Fitting a nanobody to a Streptomyces DUF6183 family protein

How does an antibody loop satisfy a surface where backbone hydrogen-bonding groups, oily side chains and charges of both signs lie close together? That is the problem posed by this site on a DUF6183 family protein from Streptomyces.

Target sequence, possibly one domain of the protein: MRFFALPEPLDPGDFGMSFLERLPLDCLRGDGSGVACATTVDDVLDELFRAAYHGGINGRGQGGAYARLFAWDALYALMGLPVHVPFLEAVRRTADHRWVRFVASTPWFHHDTADLGLAVLDPSRTRVAVLAATDTDVTAPDASARP

Starting nanobody: QVQLQESGGGLVQPGSSLRLSCAASGFTFSKSALHWVRQAPGKGPEWVSIIWGGDGRTNYATSVKGRFSISRDNPSKTLYLQMNSLRPEDSAVYYCARLWFWPLDGPPDLSAIDYRGQGTQVTVSS

Co-folded model of the target and the binder:
Amino acid sequence: MRFFALPEPLDPGDFGMSFLERLPLDCLRGDGSGVACATTVDDVLDELFRAAYHGGINGRGQGGAYARLFAWDALYALMGLPVHVPFLEAVRRTADHRWVRFVASTPWFHHDTADLGLAVLDPSRTRVAVLAATDTDVTAPDASARP
Amino acid sequence: QVQLQESGGGLVQPGSSLRLSCAASGFTFSKSALHWVRQAPGKGPEWVSIIWGGDGRTNYATSVKGRFSISRDNPSKTLYLQMNSLRPEDSAVYYCARLWFWPLDGPPDLSAIDYRGQGTQVTVSS
Repeated sequence: MRFFALPEPLDPGDFGMSFLERLPLDCLRGDGSGVACATTVDDVLDELFRAAYHGGINGRGQGGAYARLFAWDALYALMGLPVHVPFLEAVRRTADHRWVRFVASTPWFHHDTADLGLAVLDPSRTRVAVLAATDTDVTAPDASARP
Repeated sequence: QVQLQESGGGLVQPGSSLRLSCAASGFTFSKSALHWVRQAPGKGPEWVSIIWGGDGRTNYATSVKGRFSISRDNPSKTLYLQMNSLRPEDSAVYYCARLWFWPLDGPPDLSAIDYRGQGTQVTVSS
């Protein structure tokens, strides 16, 4: 997960793939095309849950409940919210943020259902958070587990 | 359009103080975050300090923290760097700069410089 500050507020229409490609993001490096689309909080939570459920976290315990807690922690981190903020307040504050889901054809991604690209612009439009993940990103592989 | 002009450099002895100025125009000065960056001959650029627009928060590179102080005067559109307890390793060309992004989770990325001045030479000679 990467965090950036901007010197001035970003115009809302500029928060897209052209902007993201100018940031120093490993997942967007190389010759590849990408698409970024505005998204909703419900889609963000579904994508975070799906990534946590399939990305190896779920293999460590009770699948759905653990993945849901992890998805909420990621949402709070993307928004820069303290852990003590009530969940209903956090959901309400998502409307003050701009959420973008992105995909790219760069070598960094495995081009499967475990791939995740999320970016969020805060209410001041001066702070950007980016989460990119692929099927090995949720749990660091150990040497004994590699093929 | 965007113009940044540094001044106030010179030759000084170790332990001396020096104040750099940067005259700015062509953008909304009071809302912009501004930086000092320095470059010694044959070396890559090194980030020195930031002052944010709005609340005027500051931060410094570890190598200068406690010795350097960044400030701004919004009416005159002037950025300052007060340099105290100067050392020979502070010798460099100093630039005021505007970066179009800043990593919050790591060191500054100087590829983000979109505007800078011509620089002012600071030489600290023993």

All structures and outcomes here are computed predictions, untested by experiment. Numbering runs sequentially along each chain, and residues belong to the nanobody unless marked as the target's.

The starting design uses mainly its CDR3 loop, where W102 and L104 form backbone hydrogen bonds with target A5 and F3. On either side, R98 and D105 form salt bridges with target E8 and R2. This design is the current lead until a candidate beats it.

L99 in CDR3 only grazes target P7. What does the substitution L99W do?

Result: The candidate is inferior by the score. It has no reliably predicted placement, so its contacts are unknown, but tryptophan may fit the loop poorly.

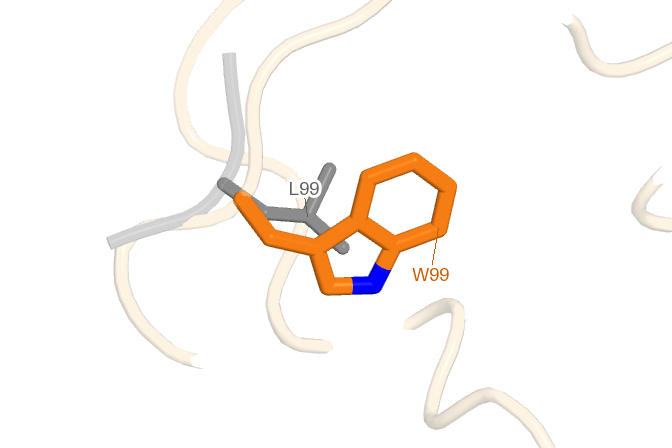
L99W, with the old side chain gray and the new one orange; target residues, blue in other close-ups, are too distant to appear. Only one of the repeated predictions is pictured each time, with dashes for its possible hydrogen bonds; only those that persist from model to model count as bonds in the text.

P103 in CDR3 lightly touches target R2, F3 and F4. How does P103L fare?

Result: A weaker binder is expected, and its position on the target is uncertain. Proline restricts the backbone and may help shape the loop.

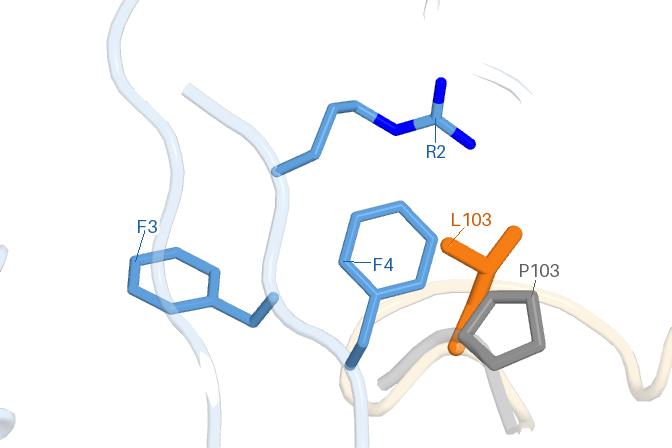
P103L beside target R2, F3 and F4.

D105 packs against target R2, pairs with its charge and hydrogen-bonds to the backbone of target F3. K31 in CDR1 brushes target P7 and E8, while D109 in CDR3 makes no lasting contact. What follows from K31W, D105Y and D109F?

Result: Binding is less likely, by the model, and no clear arrangement emerges. Losing the charge at 105 is a plausible cause, though the substitutions cannot be separated.

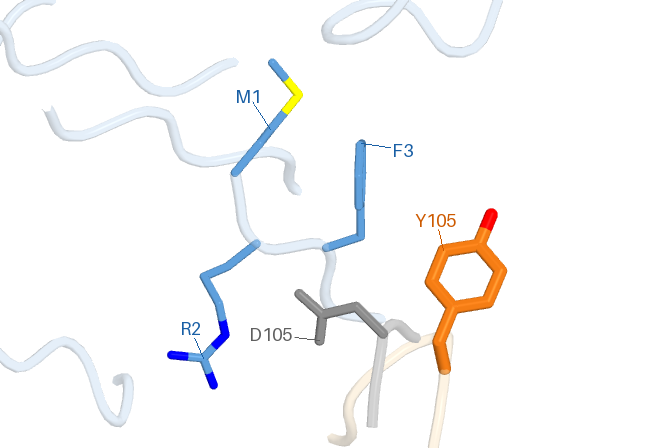
D105Y beside target M1, R2 and F3.

What if K31, at the fringe of target P7 and E8, changes alone through K31N?

Result: The candidate is about level by the score, so the current lead stays. N31 skims target P7, and A33 loses its packing there. The lysine's charge seems to matter little.

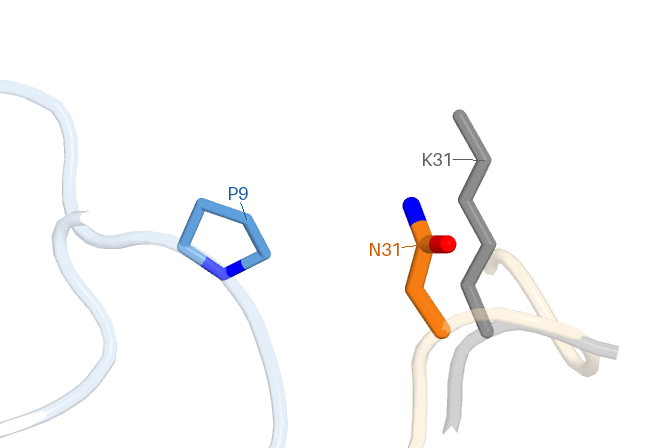
K31N beside target P9.

F101 in CDR3 rests against the hydrophobic target residues F4, L23 and P24. What happens when F101Y adds a hydroxyl?

Result: This is expected to be a stronger binder and becomes the current lead. Y101 keeps the same partners, so the contacts do not explain the gain.

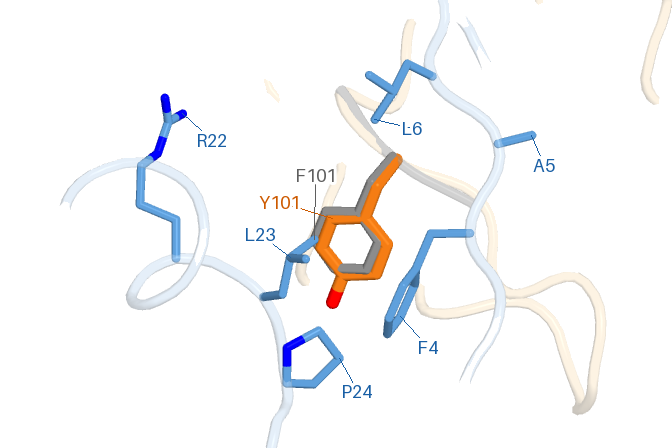
F101Y among target residues including F4, L23 and P24.

Besides its backbone bond, L104 packs against target F3, F4, A5 and R127, while L99 grazes target P7. How do L99I and L104R compare?

Result: The pair is inferior by the score, with no dependable placement. Arginine at 104 may be repelled by target R127, although L99I could also contribute.

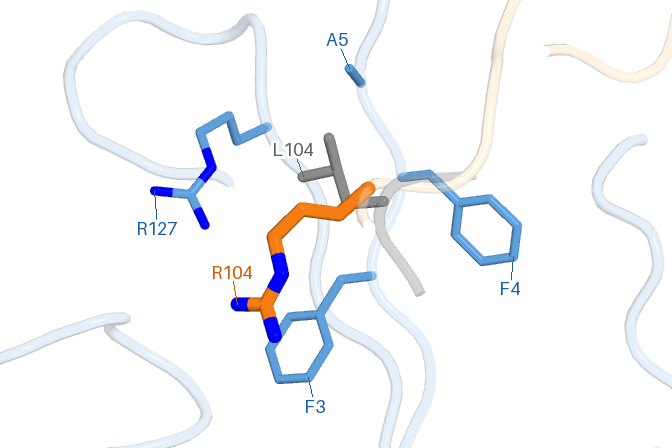
L104R beside target F3, F4, A5 and R127.

W52 in CDR2 now only brushes target A5, while W102 both packs against it and bonds to its backbone. What comes of the smaller rings in W52Y and W102F?

Result: The candidate is more likely to bind, by the model, and both substitutions enter the current lead. Y52 stays marginal, and F102 keeps the backbone bond but loses the packing. Tryptophan's bulk appears dispensable, though the contacts offer no reason for the improvement.

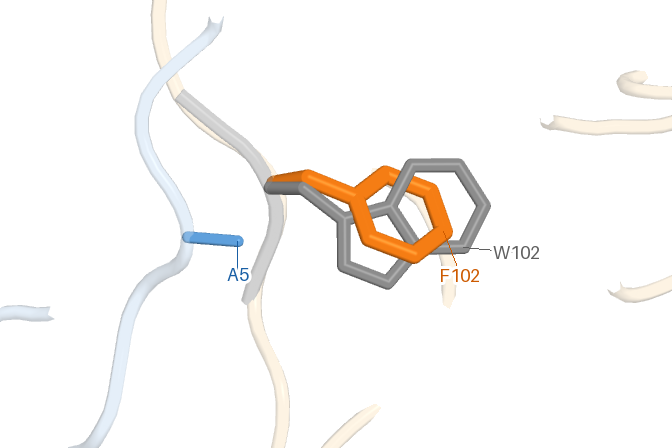
W102F beside target A5.

Y52 and F102 meet target A5, and D105 engages target R2 and F3. What is the effect of Y52L, F102P and D105E?

Result: A much weaker binder is expected, with no trustworthy complex. Proline lacks a backbone amide hydrogen and may disrupt pairing with target A5, while the longer glutamate may misplace its charge.

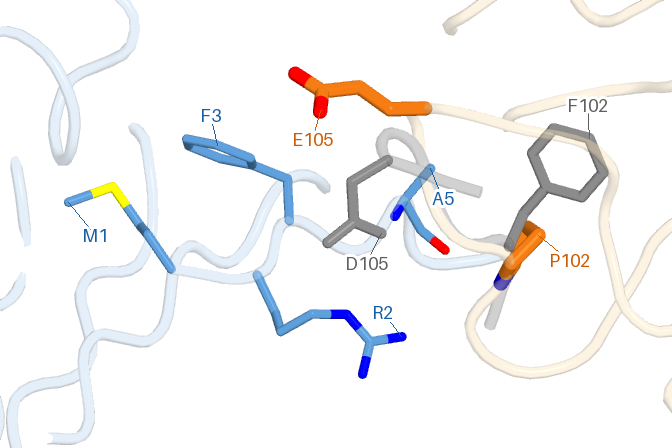
F102P and D105E beside target M1, R2, F3 and A5.

In CDR1, K31 now rests on target P9, and S32 skims target P7 and E8. D105 still pairs with target R2. Where do K31H, S32Q and D105Q land?

Result: They are far inferior by the score, and the placement is unresolved. Glutamine cannot form the salt bridge at 105, which may be part of the cost.

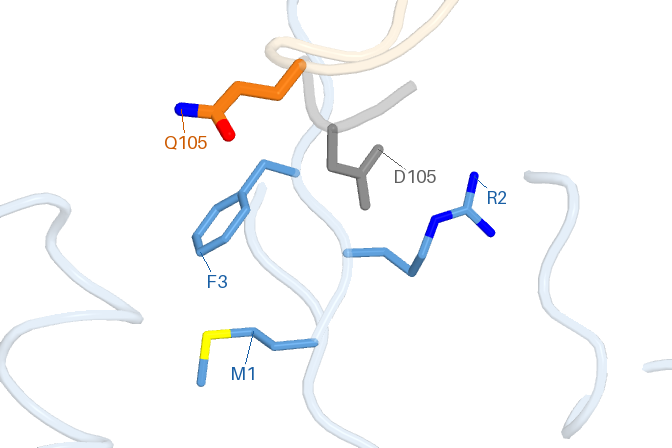
D105Q beside target M1, R2 and F3.

L99 lies at the edge of target P7, and L104 sits against target F3, F4, A5 and R127. What about L99K and L104I?

Result: By the model, binding is far less likely, and no firm arrangement appears. Isoleucine's branch near the backbone may disturb the fit, or the new charge at 99 may unsettle the loop.

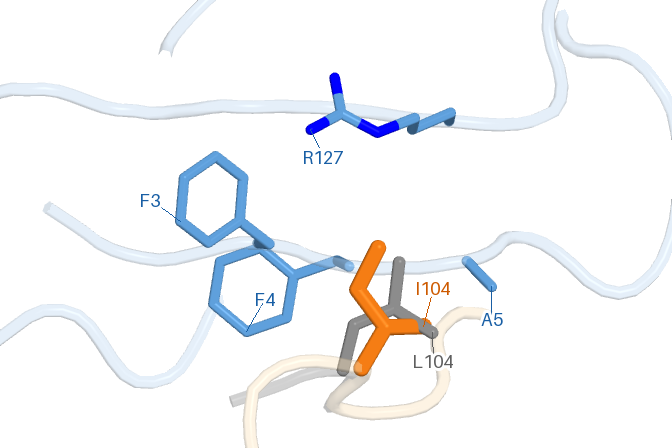
L104I beside target F3, F4, A5 and R127.

Y101 covers target F4, L23 and P24, K31 meets target P9, and Y52 grazes target A5. How do K31T, Y52L and Y101N perform?

Result: This candidate is expected to be a much weaker binder and cannot be placed reliably. Small, polar asparagine probably covers the hydrophobic patch poorly, though its effect is not isolated.

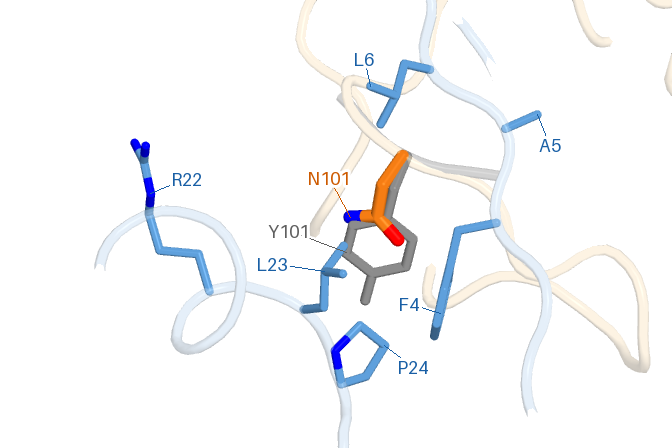
Y101N among target residues including F4, L23 and P24.

In the current lead, P103 joins Y101 against target F4, while Y52 just reaches target A5. What do Y52A, Y101F and P103E bring?

Result: The combination is inferior by the score. F101 keeps the hydrophobic patch, and E103 retains target F4 while adding a salt bridge to target R2. However, A52 has no stable contact, L104 stops packing against target F4 and A5, and D105 stops packing against target R2. The new bridge may come at its neighbours' expense.

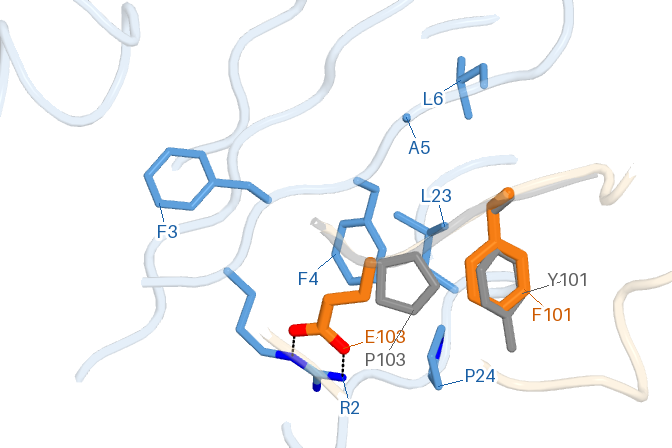
Y101F and P103E among target residues including R2, F4, L23 and P24.

W100 in CDR3 leans on target R22 and L23, Y101 covers the hydrophobic patch, and P103 meets target F4. What happens with W100F, Y101V and P103E?

Result: The design is much less likely to bind, by the model, and its contacts are uncertain. Valine may be too short to replace the ring at 101, and losing the proline could add to the damage.

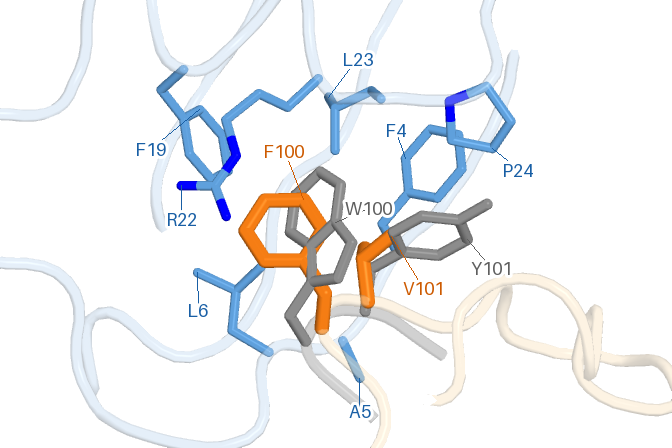
Y101V and W100F among target residues including F4, R22, L23 and P24.

A33 in CDR1 packs against target P7 and shares a backbone bond with it. Y101 lies on the hydrophobic patch, and F102 bonds to target A5. How do A33S, Y101F and F102W fare?

Result: Superior by the score, this candidate becomes the current lead. S33 and F101 preserve the earlier contacts, and W102 adds packing against target A5, L6 and P7. D105 loses its packing with target R2 and its hydrogen bond to target F3. Two substitutions undo changes from earlier leads, suggesting that S33 helps or that ring preference depends on context.

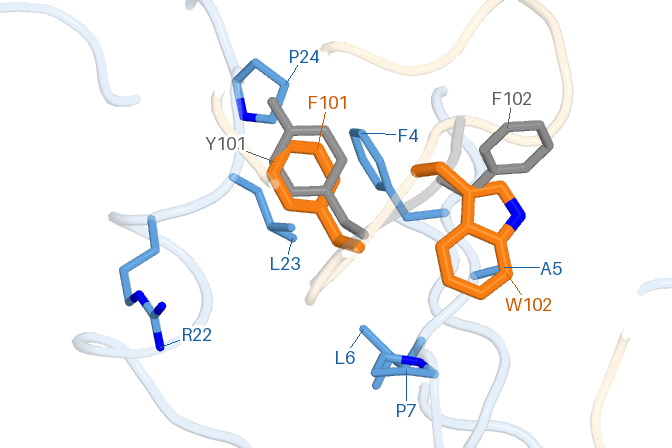
Y101F and F102W among target residues including F4, A5, L6, P7 and L23.

R98 rests on target P7 and pairs with target E8. W102 spans target A5 to P7, and K31 brushes target P7 to P9. What follows from K31Y, R98D and W102Y?

Result: A far weaker binder is expected, with no settled position. Aspartate at 98 probably repels target E8, though the other substitutions may share the blame.

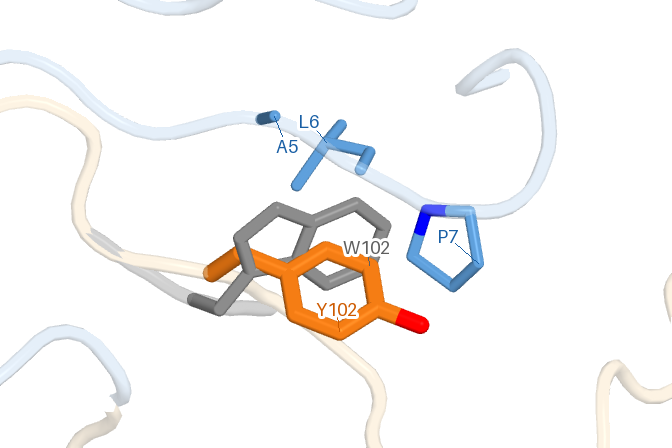
W102Y beside target A5, L6 and P7.

W100 now packs against target F19, R22 and L23, and W102 against target A5, L6 and P7. D114 in CDR3 has no regular target partner. What do W100R, W102F and D114E do?

Result: Binding is more likely, by the model, and all three are kept. R100 trades packing for a hydrogen bond to the backbone of target R22, F102 retains only its backbone bond, and E114 still lacks a steady partner. D105 now packs against target R2 and F3 and recovers its hydrogen bond to the latter. These gains may outweigh the lost packing, but no single substitution can be credited.

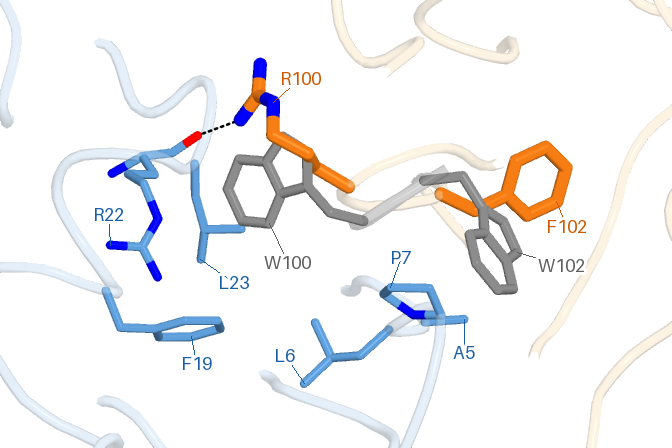
W102F and W100R among target residues including A5, F19, R22 and L23.

That candidate is the best overall, differing from the start by A33S, W52Y, W100R, W102F and D114E. It is far superior to the start by the score, although its predicted interface is only moderately confident.

Final sequence: QVQLQESGGGLVQPGSSLRLSCAASGFTFSKSSLHWVRQAPGKGPEWVSIIYGGDGRTNYATSVKGRFSISRDNPSKTLYLQMNSLRPEDSAVYYCARLRFFPLDGPPDLSAIEYRGQGTQVTVSS

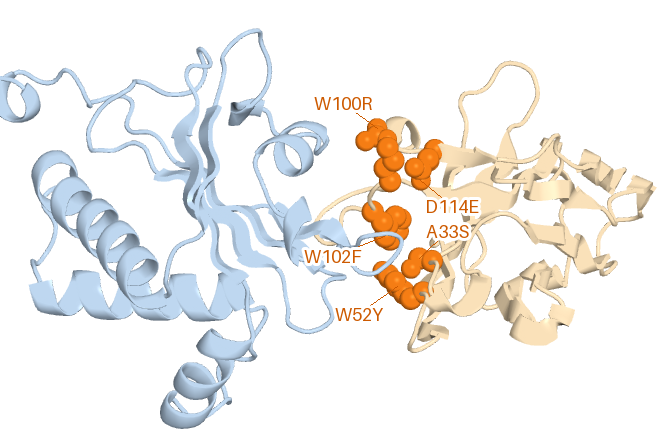
The final complex, with the target pale blue, the binder pale orange and side chains that differ from the start as orange spheres.

For this target, the predictions favor backbone pairing from positions 102 and 104 to target A5 and F3, supported by a small residue at 33 against target P7. They favor phenylalanine or tyrosine at 101 over target F4, L23 and P24, followed by phenylalanine or tryptophan at 102, proline at 103 and leucine at 104. R98 and D105 complement target E8 and R2, while position 100 can use arginine to reach the backbone of target R22.

The predictions disfavor tryptophan at 99 and leucine at 103. Less certainly, because these changes come in combinations, they argue against removing the rings at 101 and 102, replacing L104 or D105, and reversing the charge at 98.